# Mutating a nanobody against a MoaD/ThiS family protein

The surface covered by this nanobody lay across strands, loops and a stretch of helix on its target, a MoaD/ThiS family protein from Xanthomonadaceae. It mixed positively charged arginines with exposed phenylalanine rings and included a polar asparagine on a strand. All structures and binding effects described here were computed, not measured, so however plausible they seem, they remain predictions.

Target sequence: MDRKEDGAAASAPSLADVVVLIPSGLRRFTGQAGSVDVQAETVGQALRLISDQYPLLRTQMFAGDQQLRRFINVFLNSKDIRFLQQEQTPLRPQDVITILPAIAGG

Starting nanobody: QVQLQESGGGLVQPGGSLRLSCAASGSITDDDEVGWYRQAPGKQREPVAISLNIGFLLYAEPVKGRFTISRDNAQNKVYLQMNSLKPEDTAVYYCWLLDVLLETDSWGQGTQVTVSS

Modelled complex:
């Protein structure tokens, strides 16, 4: 399956190799890994892949209905995805996703 | 559930300023997220300014440098200082609060801001 240059990434779905940075407060749930490499098309897909790989991290990031907890803030290349396309925000190769939980009740 | 009430909207000329205020019916804690969204006619509601906690603030690109969000947790108030207003800022502005412990959000009823000569 050939995937060649596309002038508009949003018009053709494609997997991108990206890095998800894990904040120090969550690293005990990823075996002390500070970053995780994933292949994904969107921010939401990347987050779900990581939560599937690390079940203990999943419980910190997602509610029982598979929704990202509202206090989990997600950045794509230093921009909060609320100001982009949320979980549908498309990824490009070598993008960096950063997870920043609010410091809530403990 | 916390109830929110905005005030301070109105008609202003381009280049003018307005200060929006939002009164919350319950306590706002340091961990709560608070902010302002806006909705122009025919457009989707969009975030304008969000305070993740007292020291961490986010702004939409079109308002950066012109708008300032602040909060007074002791008074259960959230503010939006809007300077150098442009016609493009015309919208209904909504106060928003996310209760981090309950994982629920609350919305105000909105206040109209109109920037026109």
């Amino acid at each position: 399956m050939d995937r060649k240059e596309d002038g508009a990434a949003a018009s053709a779905p494609s997997l991108a190799d990206v890095v998800v940075l894990i904040p120090s407060g969550l690293r005990r749930f990823t075996g002390q890994a500070g970053s995780v490499d994933v292949q994904a098309e969107t921010v939401g897909q990347a987050l779900r892949l990581i939560s599937d790989q690390y079940p203990l991290l999943r419980t910190q990031m997602f509610a029982g209905d598979q929704q990202l907890r509202r206090f989990i803030n997600v950045f794509l290349n230093s921009k909060d995805i609320r100001f982009l396309q949320q979980e549908q925000t498309p990824l490009r190769p070598q993008d960096v996703i950063t997870i920043l939980p609010a410091i809530a009740g403990g | 559930q916390v109830q929110l009430q905005e005030s301070g909207g109105g008609l202003v000329q381009p280049g003018g300023s307005l200060r929006l205020s939002c009164a919350a019916s319950g306590s706002i804690t340091d961990d709560d997220e608070v902010g302002w969204y806006r909705q122009a006619p025919g457009k989707q509601r969009e975030p304008v300014a969000i305070s993740l906690n007292i020291g961490f603030l986010l702004y939409a690109e079109p308002v950066k440098g012109r708008f300032t969000i602040s909060r007074d947790n002791a008074q259960n108030k959230v503010y939006l200082q809007m300077n150098s207003l442009k016609p493009e800022d015309t919208a209904v502005y909504y106060c928003w609060l996310l209760d981090v412990l309950l994982e629920t959000d609350s919305w105000g009823q909105g206040t109209q801001v109109t920037v026109s000569s």

Residues are numbered sequentially along each chain, without an antibody numbering scheme.

In the starting model, the binder's third binding loop (CDR3) met target Arg69, Arg70 and Phe71. Its CDR2 and nearby framework gathered around target Arg82 and Phe83, while binder Glu33, in CDR1, reached target Asn73 and Arg82. Each trial was made from, and compared with, the working design, meaning the best one so far.

## Trial 1: p.Ile50Pro

The CDR2 mutation p.Ile50Pro was predicted to be strongly deleterious. Binder Ile50 had rested against target Arg82 and Phe83, and the variant could not be placed reliably on the target. Proline restricts the backbone and lacks an amide hydrogen, so it may have distorted the local fold as well as removing hydrophobic contact. Ile50 stayed.

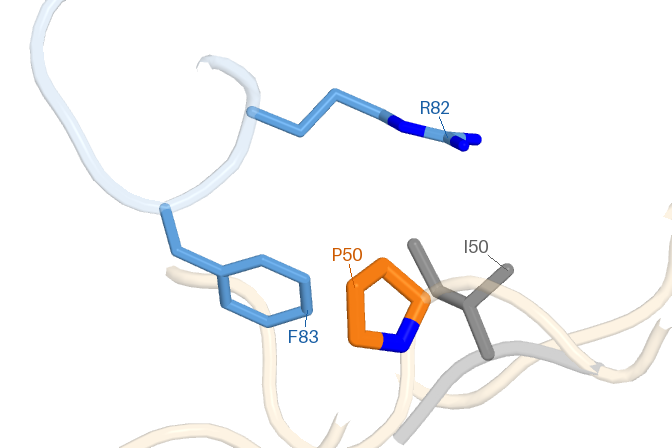
The p.Ile50Pro variant is laid onto the earlier pose beside target Arg82 and Phe83, with the old side chain gray, the new one orange and target residues blue. The close-ups each come from a single predicted structure, whose polar contacts are dashed; the text follows the consensus of the predictions, so the two can differ.

## Trial 2: p.Val100Leu

With p.Val100Leu in CDR3, the nanobody was predicted to bind more tightly. Both side chains lay against target Phe71, but the longer leucine may have fitted the ring better. Elsewhere, binder Ile54 gained contact with target Leu100 and Ala102, while binder Glu33 lost its hydrogen bond to target Asn73 and binder Leu58 left target Phe75. The benefit therefore need not have been purely local. This variant became the working design.

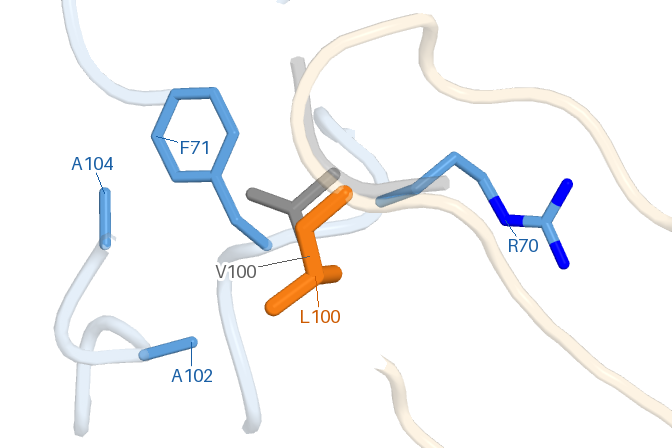
Binder p.Val100Leu is shown with target Arg70, Phe71, Ala102 and Ala104.

## Trial 3: p.Leu101Ile and p.Thr104Arg

Together, the CDR3 mutations p.Leu101Ile and p.Thr104Arg were predicted to be beneficial. Binder position 101 went from grazing target Ala104 to grazing target Ile103, and neither threonine nor arginine at binder position 104 engaged the target consistently. These contacts did not explain the gain, and neither mutation could be credited alone. Both were carried forward.

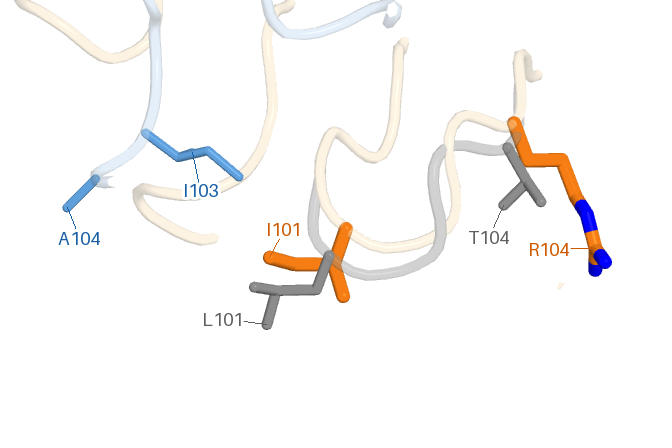
Binder p.Leu101Ile and p.Thr104Arg appear with target Ile103 and Ala104.

## Trial 4: p.Leu58Ile, p.Leu100Val and p.Glu103Asn

Combining p.Leu58Ile in CDR2 with p.Leu100Val and p.Glu103Asn in CDR3 was predicted to destabilize the complex greatly. Binder Leu58 had contacted target Phe75, Asp80 and Phe83, and binder Leu100 had met target Phe71 and Ile103. Binder Glu103 had formed a salt bridge with target Arg69 and a hydrogen bond to the backbone of target Arg70.

No dependable pose emerged for the variant. Losing the negative charge and reshaping both leucines could each have contributed, and the set was discarded.

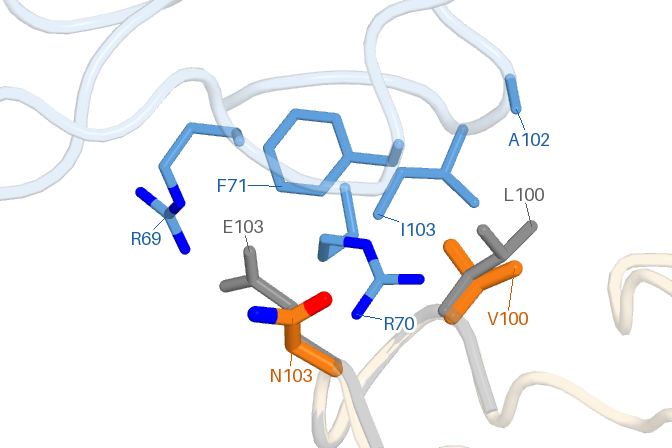
Binder p.Glu103Asn and p.Leu100Val are overlaid on the earlier pose near target Arg69, Arg70, Phe71 and Ile103.

## Trial 5: p.Glu33Gln, p.Leu98Asn and p.Leu100Val

The set of p.Glu33Gln in CDR1 with p.Leu98Asn and p.Leu100Val in CDR3 was predicted to be roughly neutral. The binder, however, sat differently. Its residues 33, 98 and 100 had engaged target Arg82, Arg70 and the Phe71 area, respectively. Now binder Gln33 hydrogen-bonded to target Gln60, binder Asn98 did so to target Thr59, and binder Val100 lay against target Leu56.

A similar outcome thus concealed a different interface and said little about these residues in the original pose. The working design was unchanged.

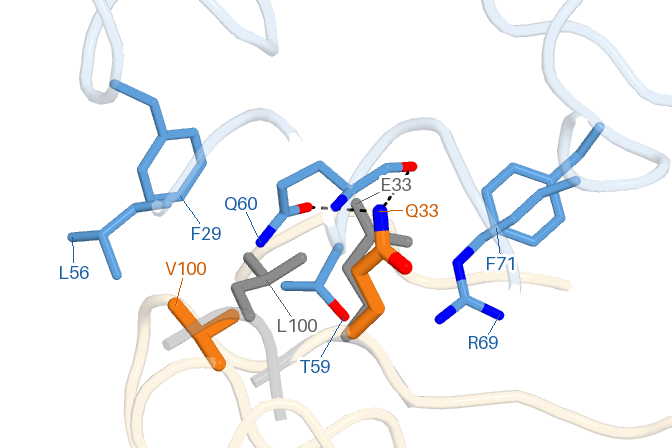
Binder p.Glu33Gln and p.Leu100Val appear near target Leu56, Thr59, Gln60 and Phe71, with the old binder laid onto the new pose.

## Trial 6: p.Asp31Asn, p.Glu33Gln and p.Asn53Ser

After p.Asp31Asn and p.Glu33Gln in CDR1 and p.Asn53Ser in CDR2, the modelled interaction got stronger. Binder position 33 exchanged its salt bridge with target Arg82 for hydrogen bonds to target Asn73 and Arg82. Glutamine's amide can both donate and accept hydrogen bonds, which may have suited these partners.

Binder Asn31 brushed target Ile103, where the aspartate had made no lasting contact. Binder Ser53 gave up the asparagine's hydrogen bond to the backbone of target Ala102, and binder Ile54 lost its packing against target Leu100 and Ala102. All three mutations entered the working design, their individual contributions unresolved.

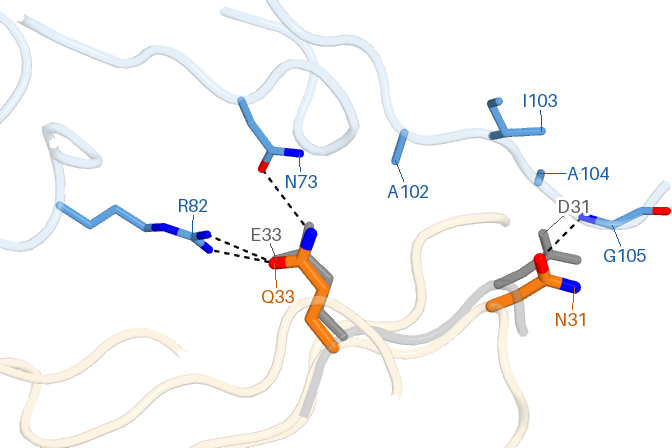
Binder p.Glu33Gln and p.Asp31Asn are drawn with target Asn73, Arg82 and Ala102 through Gly105.

## Trial 7: p.Tyr59Phe, p.Ile101Phe and p.Asp105Tyr

A variant carrying p.Tyr59Phe in CDR2 and p.Ile101Phe and p.Asp105Tyr in CDR3 was predicted to bind far more weakly. Binder Tyr105 leaned on target Arg70 but could not replace the aspartate's salt bridge. Binder Glu103 also lost its hold on that arginine, and binder Leu100 left target Phe71.

New packing by binder Leu52 and Leu98, on target Phe75 and Phe71 respectively, did not compensate. Binder positions 59 and 101 made little or no contact before or after, so the lost charge pairing was a plausible but unproven cause. None of the mutations was kept.

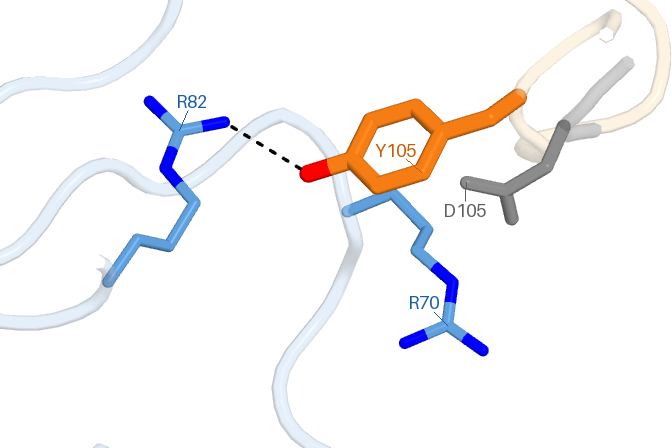
Binder p.Asp105Tyr is shown with target Arg70 and Arg82.

## Trial 8: p.Gln33Leu and p.Tyr59Trp

The pair p.Gln33Leu and p.Tyr59Trp, in CDR1 and CDR2, was predicted to be very harmful. The variant's placement was uncertain. Leucine could not supply the hydrogen bonds that binder Gln33 had made to target Asn73 and Arg82, while tryptophan added bulk where binder Tyr59 had only skimmed target Phe83. Either could have mattered, and both were dropped.

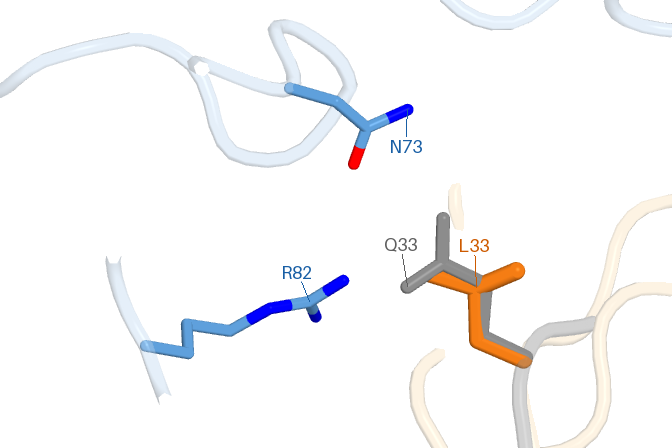
Binder p.Gln33Leu is superimposed on the earlier pose beside target Asn73 and Arg82.

## Trial 9: p.Gln33Leu

On its own, p.Gln33Leu was predicted to be severely deleterious. Again no trustworthy pose was found, so this mutation was sufficient without the tryptophan. A nonpolar side chain here probably left target Asn73 and Arg82 without a hydrogen-bonding partner. The working design retained Gln33.

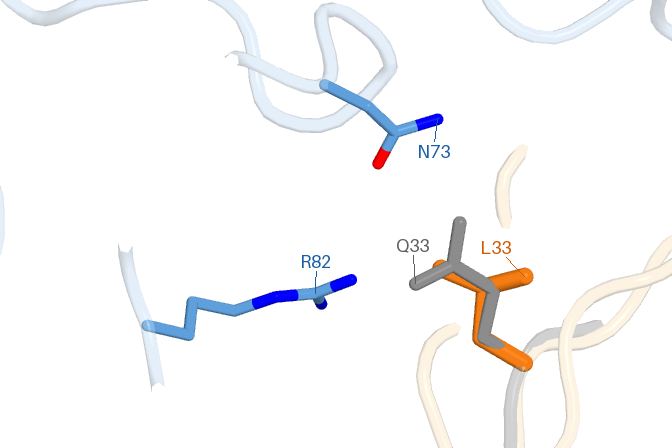
The lone p.Gln33Leu mutation is laid onto the earlier pose with target Asn73 and Arg82.

## Trial 10: p.Tyr59Gly and p.Ile101Met

With p.Tyr59Gly in CDR2 and p.Ile101Met in CDR3, the modelled interaction got much weaker. The variant had no well-defined position on the target, although binder Tyr59 had hardly touched target Phe83 and binder Ile101 had lacked a regular partner. The old contacts offered no explanation, though glycine may have loosened the nanobody's own structure. The pair was set aside.

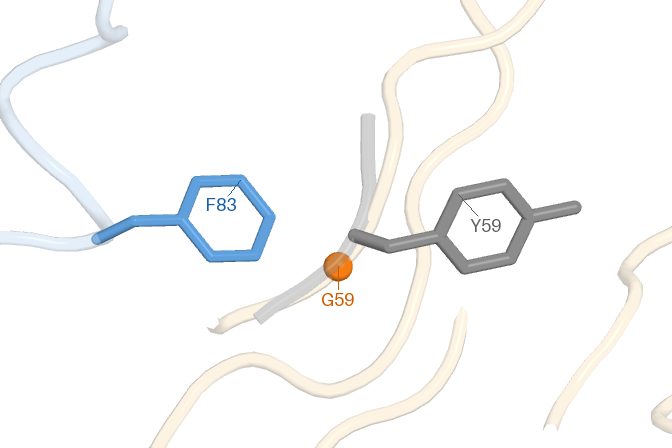
Binder p.Tyr59Gly is overlaid on the earlier pose next to target Phe83.

## Trial 11: p.Leu52Met and p.Glu103Ile

Introducing p.Leu52Met in CDR2 and p.Glu103Ile in CDR3 was predicted to destabilize the complex substantially. Binder Met52 settled against target Asn73, which the leucine had only brushed. Binder Ile103 preserved the packing against target Arg70 and Phe71 but lost the salt bridge to target Arg69 and the hydrogen bond to the Arg70 backbone. This suggested that packing could not replace glutamate's polar interactions, although the methionine may have shared responsibility. Neither was adopted.

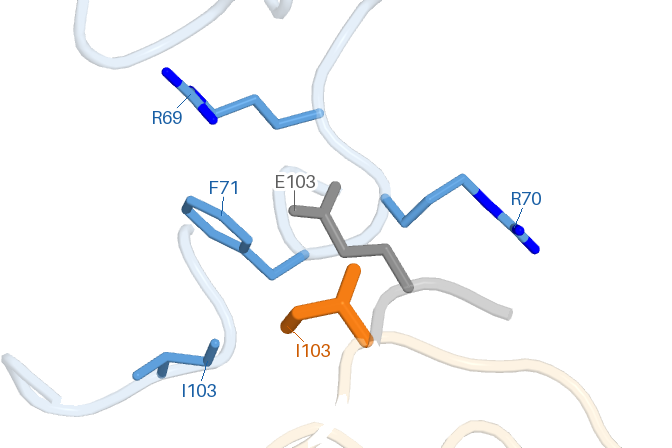
Binder p.Glu103Ile is drawn with target Arg69, Arg70, Phe71 and Ile103.

## Trial 12: p.Tyr59Arg

The single CDR2 mutation p.Tyr59Arg was predicted to be highly harmful. Old and new side chains alike made only glancing contact with target Phe83, so the contacts did not account for the result. Tyrosine here commonly packs against a nanobody's own body, and it may have helped position binder Leu58 and Ala60. Tyr59 was retained.

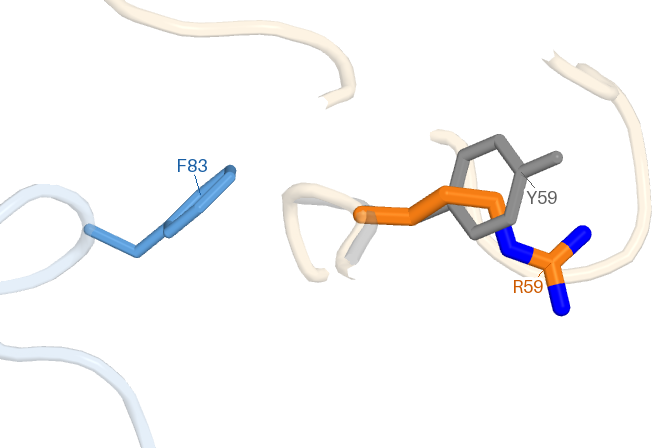
Binder p.Tyr59Arg appears beside target Phe83.

## Trial 13: p.Leu58Phe and p.Leu100Tyr

Given p.Leu58Phe in CDR2 and p.Leu100Tyr in CDR3, the nanobody was predicted to bind much more weakly. Its pose changed. Binder Tyr100 still met target Phe71, but binder position 58 moved from target Asp80 and Phe83 to target Phe75 and Leu100. The larger rings may not have fitted the earlier arrangement, and the working design kept both leucines.

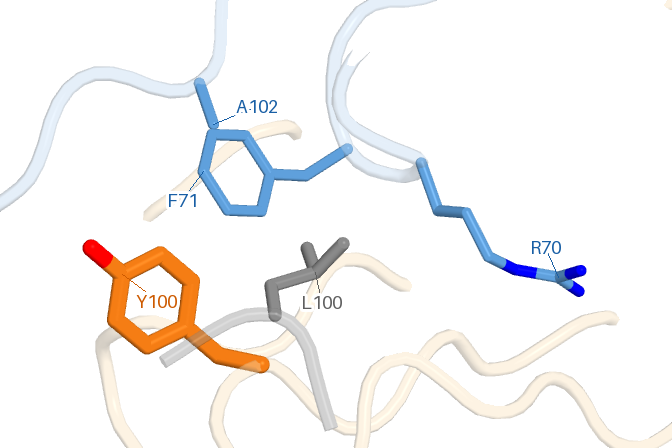
Binder p.Leu100Tyr is shown with target Arg70, Phe71 and Ala102.

## Trial 14: p.Asp30Ser, p.Gln33Arg and p.Gly55Ala

The mutations p.Asp30Ser and p.Gln33Arg in CDR1, with p.Gly55Ala in CDR2, were predicted to be strongly deleterious. Binder Ser30 gained contact with target Gly105, and binder position 55 remained unengaged. Binder Arg33 lost the hydrogen bonds to target Asn73 and Arg82, merely grazing target Ala102 and Ile103. Its length and like charge may have turned it away from Arg82, though its effect was not isolated. The set was not carried forward.

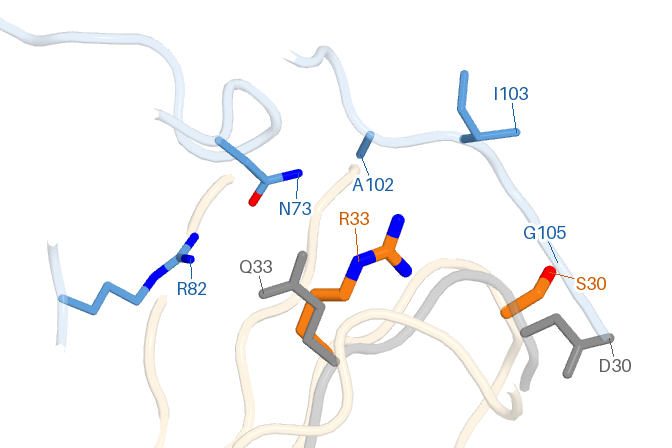
Binder p.Gln33Arg and p.Asp30Ser appear with target Asn73, Arg82, Ala102, Ile103 and Gly105.

## Trial 15: p.Leu98Ile, p.Glu103Pro and p.Asp105Tyr

When CDR3 received p.Leu98Ile, p.Glu103Pro and p.Asp105Tyr, the modelled interaction got far weaker. No convincing bound arrangement remained. Binder Leu98 had rested on target Arg70, while binder Glu103 and Asp105 had paired with target Arg69 and Arg70. Removing both acids probably left those arginines poorly matched, and proline may also have bent the loop. The working design stood.

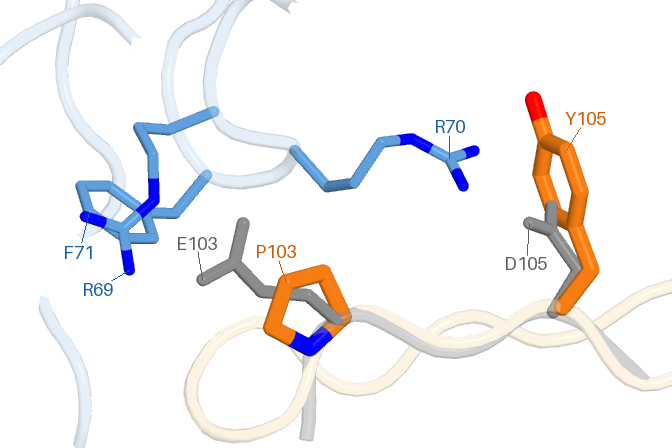
Binder p.Glu103Pro and p.Asp105Tyr are laid onto the earlier pose near target Arg69, Arg70 and Phe71.

## Trial 16: p.Leu52Trp and p.Phe56Tyr

The CDR2 pair p.Leu52Trp and p.Phe56Tyr was predicted to destabilize the complex severely. Binder Leu52 had lightly touched target Asn73, Phe75, Asp80 and Arg82. In an altered pose, binder Trp52 hydrogen-bonded to the backbone of target Gly25 and nestled among target Leu26, Phe71, Ile72 and Pro101. Binder position 56 stayed marginal, shifting from target Phe75 and Leu100 to target Ser24 and Pro101.

Tryptophan may have been too large for the original site, and its extensive new contacts did not signal a better complex. Both mutations were discarded.

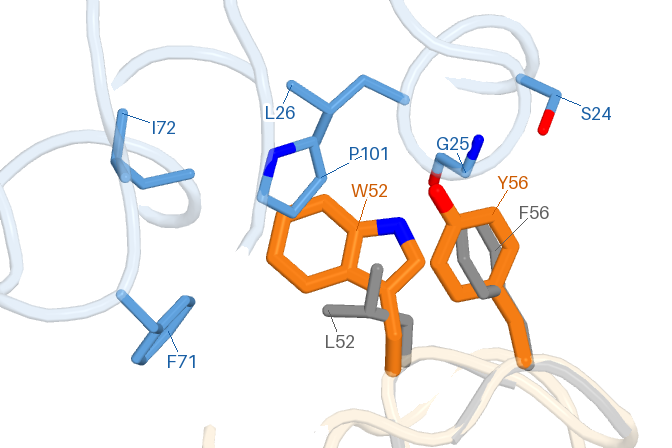
Binder p.Leu52Trp and p.Phe56Tyr appear near target Ser24, Gly25, Leu26, Phe71, Ile72 and Pro101, with the old binder laid onto the new pose.

## Trial 17: p.Leu58Phe

By itself, p.Leu58Phe in CDR2 was predicted to be very harmful. Binder Leu58 had fitted against target Asp80 and Phe83, whereas the variant could not be positioned with confidence. Both residues are hydrophobic, so size or shape was the likelier problem. Leu58 stayed.

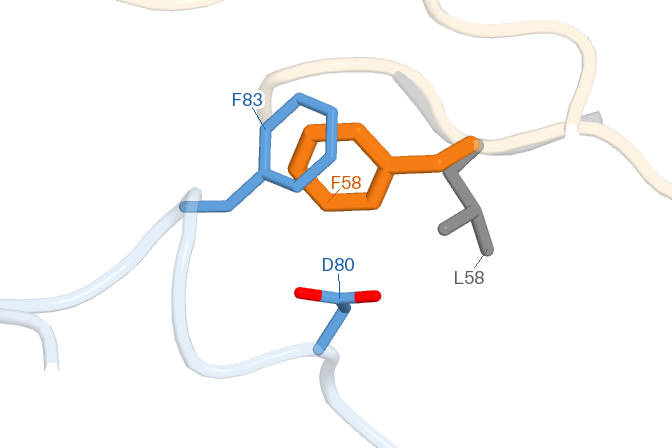
Binder p.Leu58Phe is superimposed on the earlier pose with target Asp80 and Phe83.

## The final design

The best design overall was the one from trial 6, carrying p.Asp31Asn, p.Glu33Gln, p.Asn53Ser, p.Val100Leu, p.Leu101Ile and p.Thr104Arg. It was predicted to bind far more tightly than the starting nanobody, and its interface was modelled with moderate confidence.

Final sequence: QVQLQESGGGLVQPGGSLRLSCAASGSITDNDQVGWYRQAPGKQREPVAISLSIGFLLYAEPVKGRFTISRDNAQNKVYLQMNSLKPEDTAVYYCWLLDLILERDSWGQGTQVTVSS

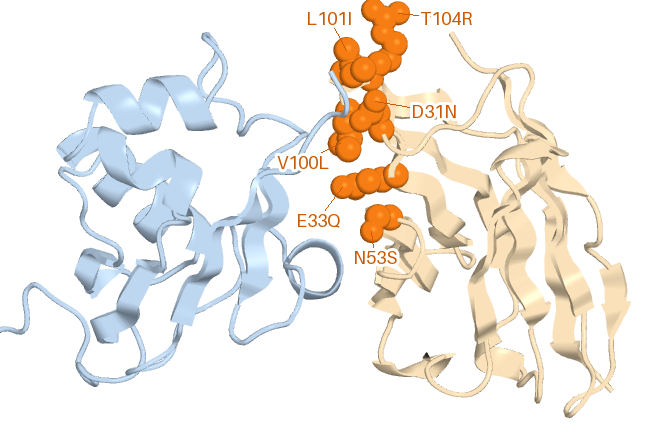
The whole final complex is shown with the target pale blue, the binder pale orange and side chains that differ from the start as orange spheres.

## What this target wants from a binder

In CDR3, the predictions favored acidic residues beside aliphatic ones: binder Glu103 and Asp105 paired with target Arg69 and Arg70, while binder Leu98 and Leu100 covered target Arg70 and Phe71. Leucine was preferred to valine at binder position 100. The case for the acids was less direct, since they were only replaced alongside other mutations.

Around target Phe83, the favored models used compact nonpolar side chains, namely binder Pro47, Ile50, Leu58 and Ala60. At binder position 33, they favored a hydrogen-bonding partner for target Asn73 and Arg82, with glutamine in the best combination.

The predictions argued most directly against proline at binder position 50, leucine at 33, phenylalanine at 58 and arginine at 59, where tyrosine seemed worth keeping despite its faint contact. Less directly, they discouraged removing the CDR3 acids, placing arginine at 33, or crowding positions 52 and 100 with aromatic rings.